# Tuning a nanobody against an OmpA family protein

The target is an OmpA family membrane protein from Desulfuromonas soudanensis, possibly just one domain of it.

Target sequence: MVEGHTDSVGPAAFNLQLSLIRAEKVRRTLIERYGVSAERVEARGFGESLPQADNSTPEGRQKNRRVLVRLLR

Starting nanobody, numbered sequentially like the target: QVQLVESGGGLVQAGGSLRLSCAVSGRTFNTVEMGWFRQAPGKEREFVATIFVIDDNTLYADSVKGRFTISRDTAKNMVFLQMNSLKIEDTALYYCAVSKLRVQRGDLVTFEGDYWGQGTQVTVSS

A model of the two together, with the target as the first chain:
């Protein structure tokens, strides 16, 4: 029988797409509002592919909706 | 230190409309997203809609797409959720939320729902 909490379940493609959109908005904010050079900013969304926390809890699901924007040297 | 106050909830018949408002005050300089979440009894809080501060682009949960519209008034520091064609399953406590930019070397974590209001109840009846 299926198990794992249903609340952590969403289409992986949708969660990844949302993460990528958020990452790009953060990248633009750093460039346009904070003056960071475009070549210094790398943006990725992770969706559910690299969980940092327990998806069976609301707090874990919140943390797993993270985006990664990396400042390059 | 952001303060959020929701209003506009109430009882409405299925097919009806409501408009939720959120007054946002305090230190909002580094806000990157403003949005709405909801929590039905016995269920976990779920994403409803968000608007990005940088370009006012919007995203919606599939369950509300085409029926709900998020917007904001920058001069009044308000966020709105226009809810049309309401269904019984839209019944929930609706929360306004904002997320601030967090920048760390190597990683950046955003949209954690850093600040939340107390919520406004929406009840949809047959």
């Amino acid at each position: 029988m299926v198990e794992g909490h249903t609340d952590s379940v969403g289409p992986a493609a949708f969660n990844l797409q949302l993460s990528l959109i958020r990452a790009e908005k953060v990248r633009r904010t750093l460039i346009e509002r904070y003056g960071v050079s475009a070549e210094r900013v790398e943006a990725r969304g992770f969706g559910e592919s690299l969980p940092q926390a327990d998806n069976s809890t609301p707090e874990g699901r919140q943390k797993n909706r993270r985006v990664l924007v990396r400042l390059l040297r | 230190q952001v303060q959020l106050v929701e209003s506009g909830g109430g009882l409405v018949q299925a097919g009806g409309s409501l408009r939720l408002s959120c007054a946002v005050s305090g230190r909002t300089f580094n806000t990157v997203e403003m949005g709405w979440f909801r929590q039905a009894p016995g269920k976990e809080r779920e994403f409803v809609a968000t608007i990005f501060v940088i370009d006012d682009n919007t995203l919606y949960a599939d369950s509300v797409k085409g029926r709900f519209t998020i917007s904001r008034d920058t001069a009044k520091n308000m966020v709105f959720l226009q809810m049309n064609s309401l269904k019984i399953e839209d019944t929930a406590l609706y929360y306004c939320a904002v997320s601030k930019l967090r920048v760390q070397r190597g990683d950046l974590v955003t949209f954690e729902g850093d600040y939340w209001g107390q919520g406004t109840q929406v009840t949809v009846s047959s």

All structures and binding changes here come from a model's prediction of each variant's interface, and none is measured.

## 1. Phe52 to Met, Phe111 to Ile

Q: The binder's Phe52, in CDR2, lies against the target's helical Ile21, Arg22 and Lys25, while Phe111, in CDR3, rests on Arg22. Could Phe52 to Met plus Phe111 to Ile weaken the predicted interaction?

A: Yes, it likely does, so the starting design stays. The model cannot place this mutant reliably. Two flat rings disappear together, and either loss could be responsible.

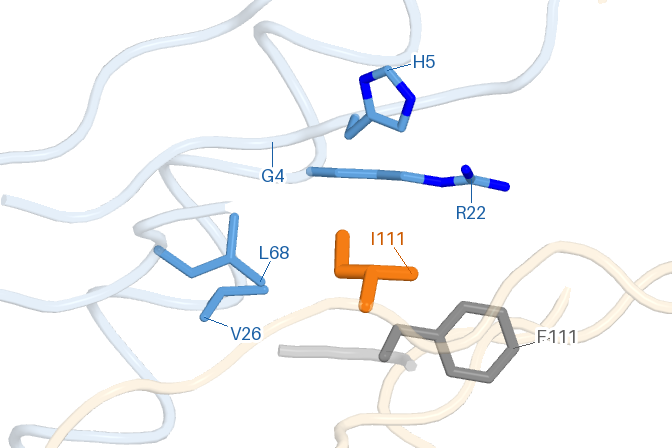
Phe111 to Ile near the target's Arg22, Val26 and Leu68, with the old side chain in gray, the new one in orange and target residues in blue. The close-ups each come from a single predicted structure, whose polar contacts are dashed; the text counts only contacts that most of the models share.

## 2. Glu112 to Gln

Q: The binder's Glu112, in CDR3, has no lasting contact with the target. Does Glu112 to Gln strengthen the predicted hold?

A: Yes, modelled binding is stronger, and this becomes the best design so far. Gln112 packs against the target's Arg22 and Arg65, with a backbone hydrogen bond to Gln62 and a backbone-to-backbone one with Arg65.

The whole binder shifts. Its Thr110 pairs backbones with Val67 in a target strand, Val109 meets Leu68 and Ile54 reaches Thr29, while Phe29 leaves Tyr34. The neutral amide may help CDR3 settle along the strand, though the contacts don't explain why it beats an acid among arginines.

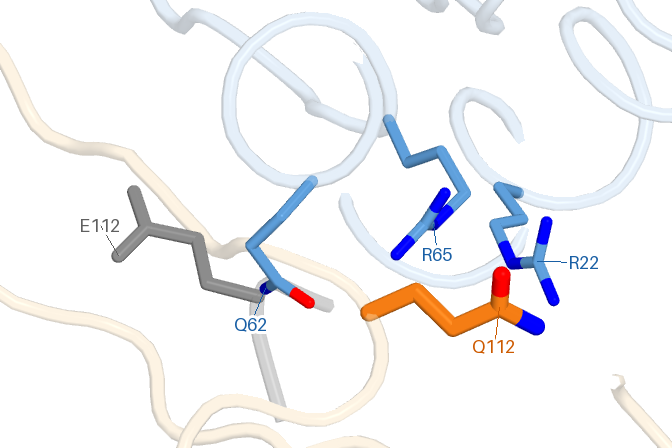
Glu112 to Gln with the target's Arg22, Gln62 and Arg65.

## 3. Asp55 to Asn, Phe111 to Leu

Q: The binder's Asp55, in CDR2, forms salt bridges with the target's Lys25 and Arg28, and Phe111 now sits on Lys63 and Arg66. Does Asp55 to Asn with Phe111 to Leu enhance predicted affinity over the best design so far?

A: No, it is greatly diminished in the model, and the pair is dropped. No dependable binding position emerges. Asn cannot form salt bridges and Leu offers less flat surface than Phe, so both may contribute.

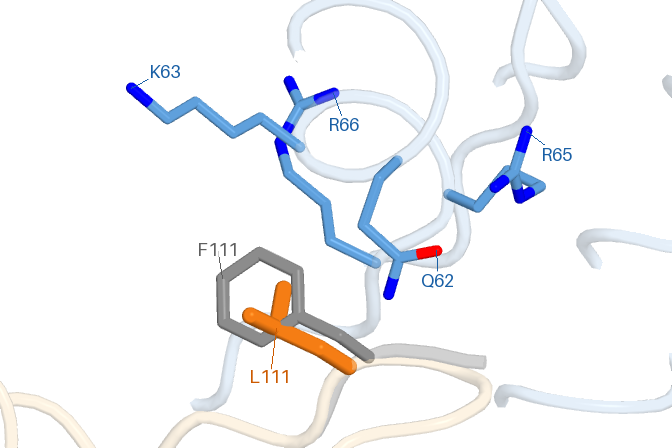
Phe111 to Leu with the target's Gln62, Lys63, Arg65 and Arg66.

## 4. Phe111 to Ser

Q: The ring of the binder's Phe111 rests on the target's Lys63 and Arg66. How would you characterise the binding outcome of Phe111 to Ser?

A: Predicted binding is impaired, so Phe stays. Ser111 only grazes Gln62, Arg65 and Arg66. Lysine and arginine have long hydrocarbon stems that a ring can lie against, and serine is probably too small to cover them.

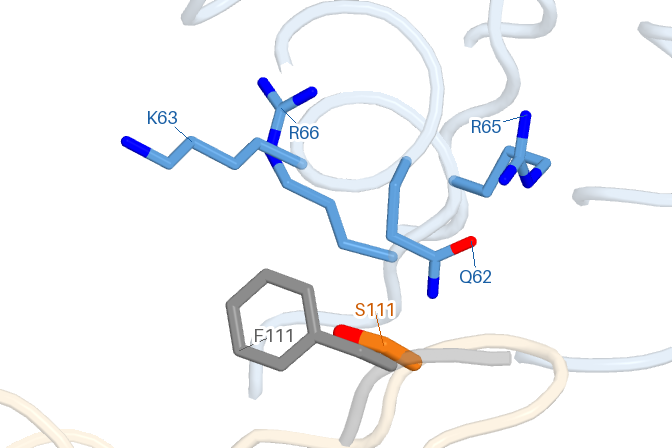
Phe111 to Ser with the target's Gln62, Lys63, Arg65 and Arg66.

## 5. Phe52 to Thr

Q: The binder's Phe52 spans Ile21, Arg22 and Lys25 on the target helix. Is Phe52 to Thr an upgrade over the best design so far?

A: No, it is a large predicted downgrade and is discarded. The model finds no convincing way to dock it. As a lone substitution, it shows that position 52 matters, presumably because a short, polar side chain cannot bridge neighbouring helical turns.

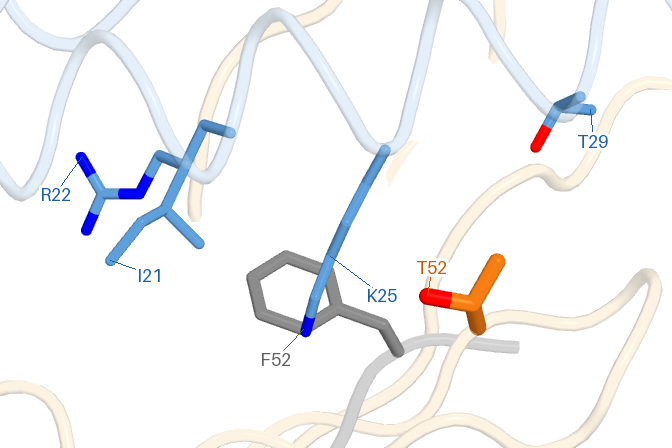
Phe52 to Thr with the target's Ile21, Arg22, Lys25 and Thr29.

## 6. Leu108 to Ser

Q: The binder's Leu108, in CDR3, packs against Val69 in the target strand, and their backbones share a hydrogen bond. Does Leu108 to Ser leave predicted affinity intact?

A: No, computed affinity drops, and Leu is kept. Ser108 hardly reaches Val69, and the binder moves. Its Val109, Thr110 and Phe111 lose their packing on Leu68, Val67 and Lys63 respectively, with Phe111 picking up Val67. Serine has the same backbone groups, so the hydrophobic side chain is probably what holds this stretch in place.

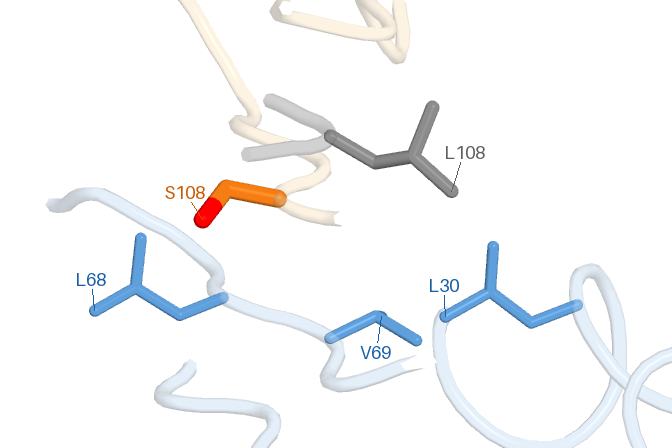
Leu108 to Ser with the target's Leu30, Leu68 and Val69.

## 7. Phe52 to His, Asp55 to Leu

Q: The binder's Phe52 covers the target's Ile21, Arg22 and Lys25, while Asp55 pairs with the charges of Lys25 and Arg28. Could Phe52 to His plus Asp55 to Leu weaken the interaction?

A: Yes, it likely weakens it severely, and neither is kept. The mutant's placement is uncertain. His is a smaller, more polar ring and Leu has no charge, but their effects cannot be separated here.

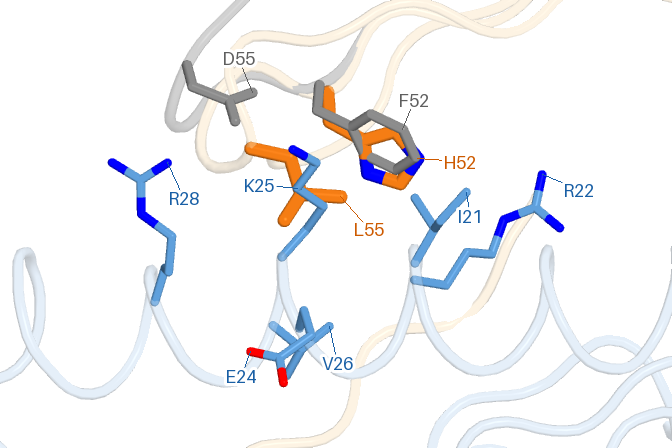
Phe52 to His and Asp55 to Leu, laid onto the earlier design's pose, near the target's Ile21, Arg22, Lys25 and Arg28.

## 8. Phe52 to Val, Phe111 to Leu

Q: The binder's Phe52 contacts the target's Ile21, Arg22 and Lys25, and Phe111 contacts Lys63 and Arg66. Does Phe52 to Val with Phe111 to Leu strengthen the predicted hold?

A: No, modelled binding gets much weaker, so both rings stay. The model cannot settle on a bound arrangement. Both replacements are hydrophobic, which suggests that size or shape also matters at one or both sites.

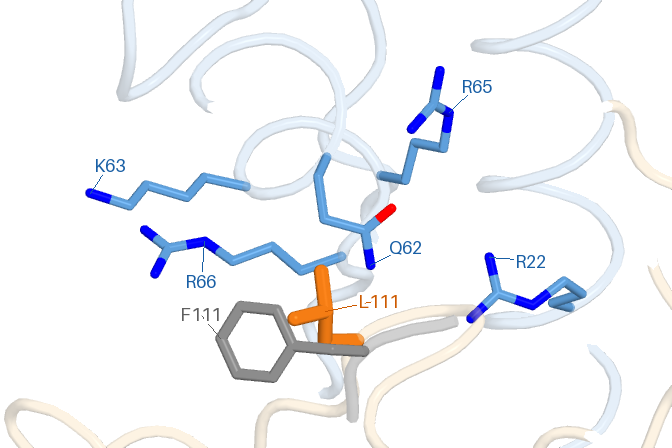
Phe111 to Leu with the target's Arg22, Gln62, Lys63, Arg65 and Arg66.

## 9. Ile54 to Val, Asn57 to Arg

Q: In the binder's CDR2, Ile54 nestles among the target's Lys25, Arg28, Thr29, Glu32 and Arg33, and Asn57 just brushes Lys25. Does Ile54 to Val with Asn57 to Arg show enhanced predicted affinity?

A: No, it is diminished in the model, and the mutant is set aside. There is no trustworthy pose to inspect. Val may fill the site less well, or Arg may be repelled by this positively charged helix.

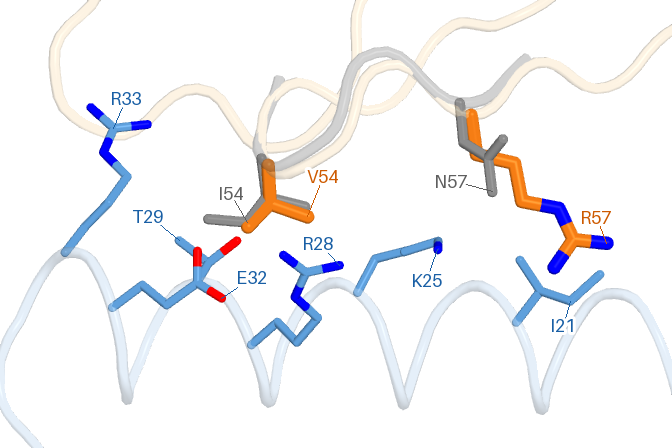
Ile54 to Val and Asn57 to Arg near the target's Ile21, Lys25, Arg28, Thr29, Glu32 and Arg33.

## 10. Thr110 to Met, Phe111 to Tyr

Q: The binder's Thr110 packs on the target's Val67 and pairs with its backbone, while Phe111 lies on Lys63 and Arg66. What is the binding outcome of Thr110 to Met with Phe111 to Tyr?

A: Predicted binding is greatly improved, and both substitutions enter the best design so far. Met110 keeps the Val67 contacts and also reaches Val26 on the helix, while Tyr111 stays on Lys63 and Arg66. The binder's Val32 and Leu101 also close on Val26 and Phe29 returns to Tyr34, although Ile54 loses its packing on Lys25 and Thr29.

A plausible reading is that the longer Met completes a hydrophobic cluster between helix and strand. Neither substitution is tried alone, so the credit belongs to the pair.

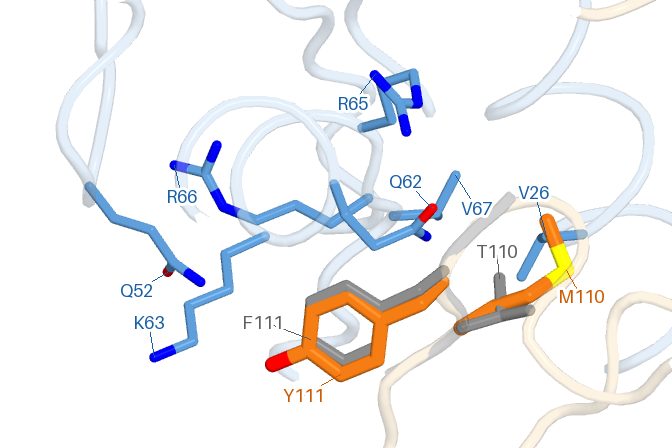
Thr110 to Met and Phe111 to Tyr near the target's Val26, Lys63, Arg66 and Val67.

## 11. Asn57 to Tyr

Q: The binder's Asn57 now makes a hydrogen bond to the target's Lys25. Is Asn57 to Tyr an upgrade over the best design so far?

A: No, it is a sideways move in the prediction, so Asn remains. Tyr57 lies against Ile21 and Lys25, and the new packing seems roughly to offset the lost hydrogen bond.

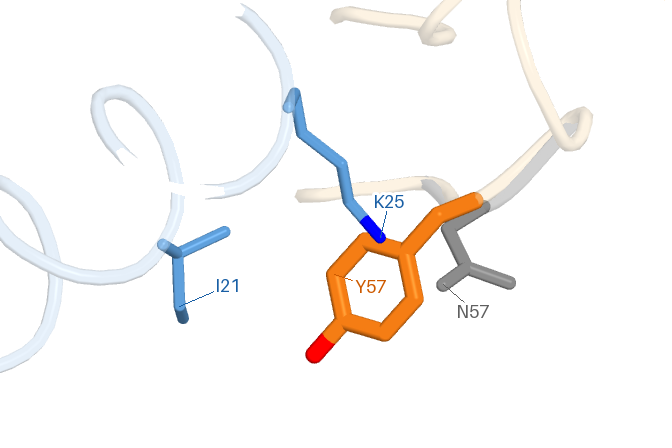
Asn57 to Tyr with the target's Ile21 and Lys25.

## 12. Asn30 to Leu

Q: The binder's Asn30, in CDR1, only skims Tyr34 at the end of the target helix. Does Asn30 to Leu leave predicted affinity where it was?

A: No, computed affinity increases, and Leu30 joins the best design so far. It packs against Tyr34 and makes a backbone hydrogen bond to it. Leucine probably suits the aromatic ring while letting the backbone sit within bonding reach.

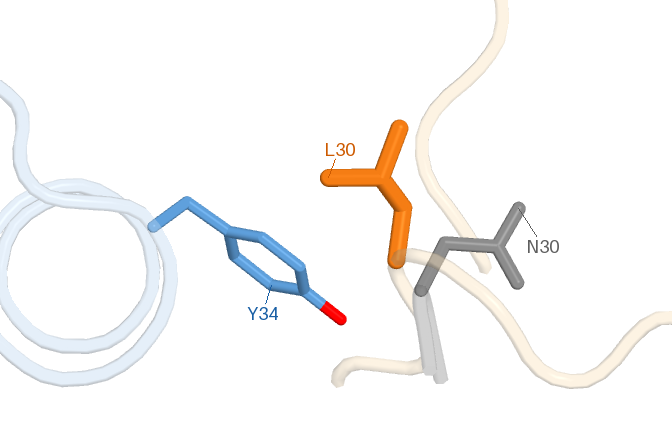
Asn30 to Leu with the target's Tyr34.

## 13. Val53 to Gln, Gln112 to Asp

Q: The binder's Val53, in CDR2, has only glancing contact with the target's Arg33. Gln112 packs on Arg22 and Arg65, makes backbone hydrogen bonds to Gln62 and Arg65, and now also bonds to Arg65 through its side chain. Could Val53 to Gln plus Gln112 to Asp weaken the interaction?

A: Yes, it likely does, and both are dropped. Gln53 adds a backbone hydrogen bond to Arg33. Asp112 keeps the backbone bonds and gains a salt bridge with Arg22, but loses the Arg22 packing and the side-chain bond to Arg65. Those losses may outweigh the new charge pair, though Gln53 could also be responsible.

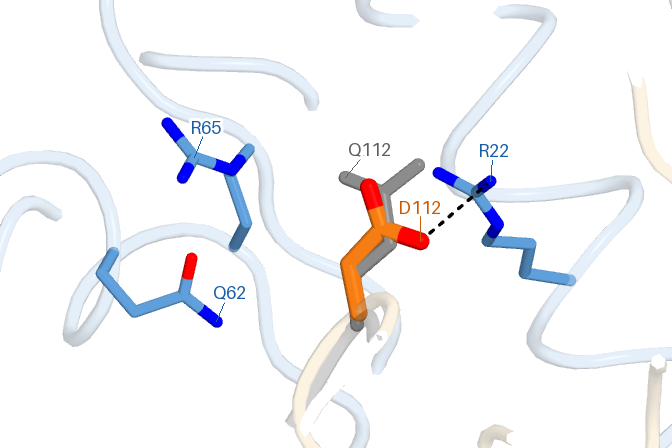
Gln112 to Asp with the target's Arg22, Gln62 and Arg65.

## 14. Gln104 to Arg, Arg105 to Gly

Q: The binder's Gln104 and Arg105, in CDR3, make no consistent contact with the target. Does Gln104 to Arg with Arg105 to Gly strengthen the predicted hold?

A: No, modelled binding stays roughly where it was, and the pair is not adopted. Arg104 merely brushes the target's Leu68 and Gly105 stays clear, so this part of the loop appears peripheral.

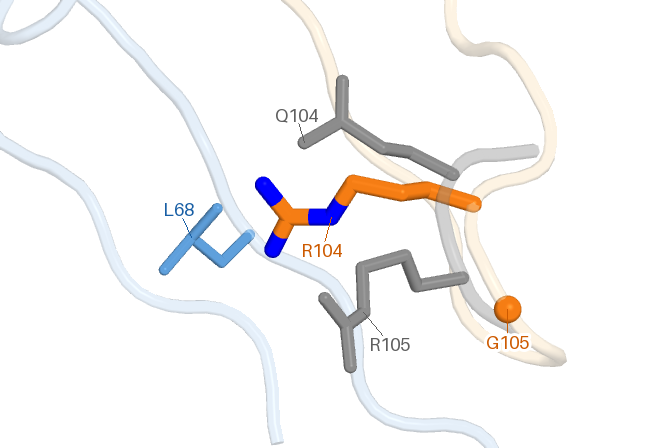
Gln104 to Arg and Arg105 to Gly near the target's Leu68.

## 15. Gln112 to Arg

Q: The binder's Gln112 lies against the target's Arg22 and Arg65, with hydrogen bonds to Gln62 and Arg65. Does Gln112 to Arg enhance predicted affinity over the best design so far?

A: No, it is diminished in the model, so Gln stays. Arg112 preserves the packing and backbone bonds, but loses the side-chain hydrogen bond and puts a positive charge beside Arg65. Repulsion likely adds to the cost of that lost bond.

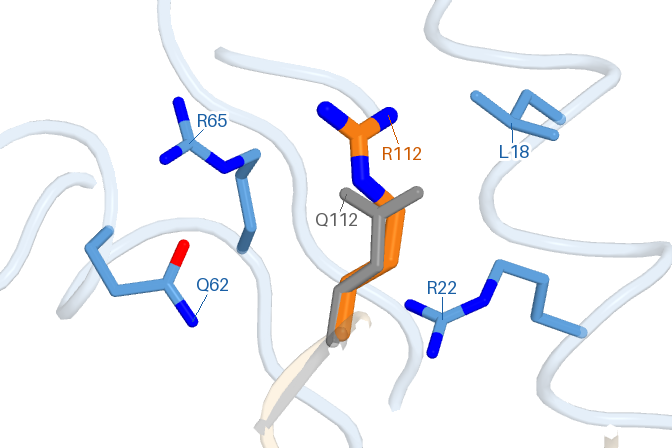
Gln112 to Arg with the target's Leu18, Arg22, Gln62 and Arg65.

## 16. Leu30 to Ile

Q: The binder's Leu30 meets the target's Tyr34 through packing and a backbone hydrogen bond. How would you characterise the outcome of Leu30 to Ile?

A: Predicted binding is impaired, and Leu is retained. Ile30 still packs on Tyr34, but the hydrogen bond is gone. Isoleucine branches closer to the backbone, which may keep the loop from adopting the geometry that bond needs.

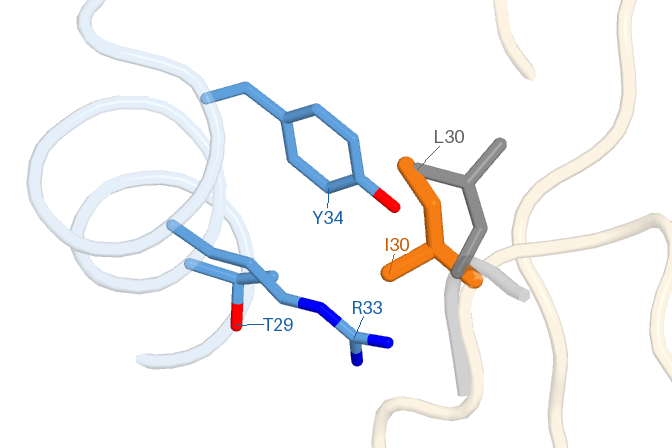
Leu30 to Ile with the target's Thr29, Arg33 and Tyr34.

## 17. Phe52 to Leu

Q: The binder's Phe52 still stretches across the target's Ile21, Arg22 and Lys25. Is Phe52 to Leu an upgrade over the best design so far?

A: No, it is a steep predicted downgrade, and Phe stays. Leu52 holds only Lys25. The binder's Asp55 loses its packing and salt bridge with Lys25 and Ile54 leaves Glu32, while Glu33 pairs with Lys25 and Val32 meets Thr29. The broad ring apparently both covers the helix and positions its CDR2 neighbours.

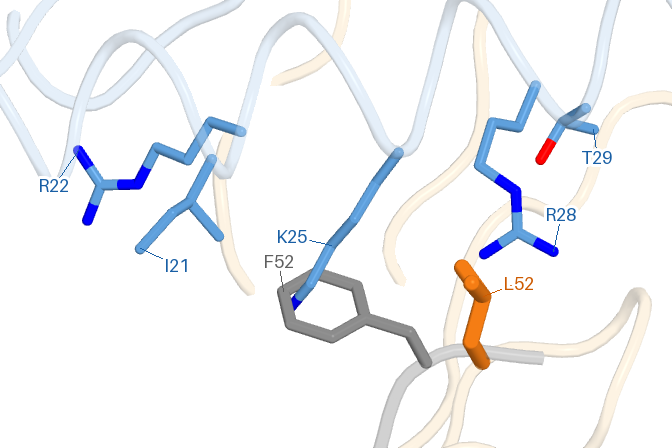
Phe52 to Leu with the target's Ile21, Arg22, Lys25, Arg28 and Thr29.

## What this target wants

The best design overall is mutant 12, carrying Asn30 to Leu, Thr110 to Met, Phe111 to Tyr and Glu112 to Gln. It is predicted to bind far better than the start, with moderate confidence in the modelled interface.

Final nanobody: QVQLVESGGGLVQAGGSLRLSCAVSGRTFLTVEMGWFRQAPGKEREFVATIFVIDDNTLYADSVKGRFTISRDTAKNMVFLQMNSLKIEDTALYYCAVSKLRVQRGDLVMYQGDYWGQGTQVTVSS

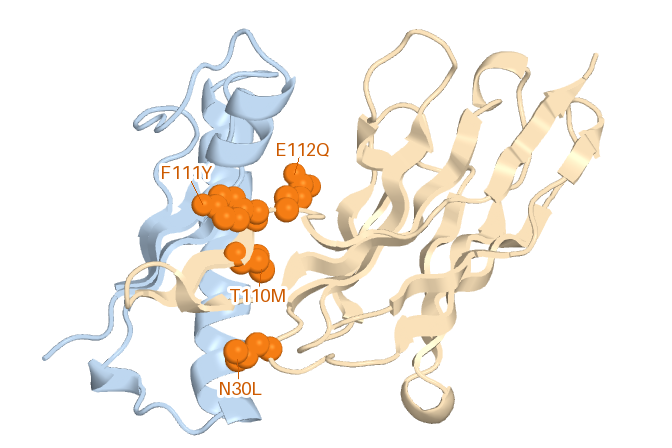
The final complex, with the target in pale blue, the binder in pale orange and the side chains that differ from the start as orange spheres.

The predictions favor a binder that grips the target's helix and strand together. On the helix, they favor Phe at binder position 52 across Ile21, Arg22 and Lys25, and Leu at 30 against Tyr34. Binder Ile54 and Asp55 look worth keeping for their packing and salt bridges, though neither is changed alone. The binder's Glu33 and framework Glu44 add untested salt bridges to the target's Arg22 and Arg61.

Along the strand, the predictions favor backbone pairing from CDR3, supported by a hydrophobic Leu108 on the target's Val69. They also favor the combination of Met110, reaching Val26 and Val67, with an aromatic Tyr111 over Lys63 and Arg66. At 112, neutral Gln does best beside Arg22 and Arg65.

They argue against smaller side chains at binder position 52, serine at 108 or 111, Ile at 30 and either Glu or Arg at 112. Positions 57, 104 and 105 appear more forgiving, but yield no predicted gain. Although this surface is rich in positive charges, the modelled improvements come with closer packing and backbone hydrogen bonds, and none comes from adding an acid.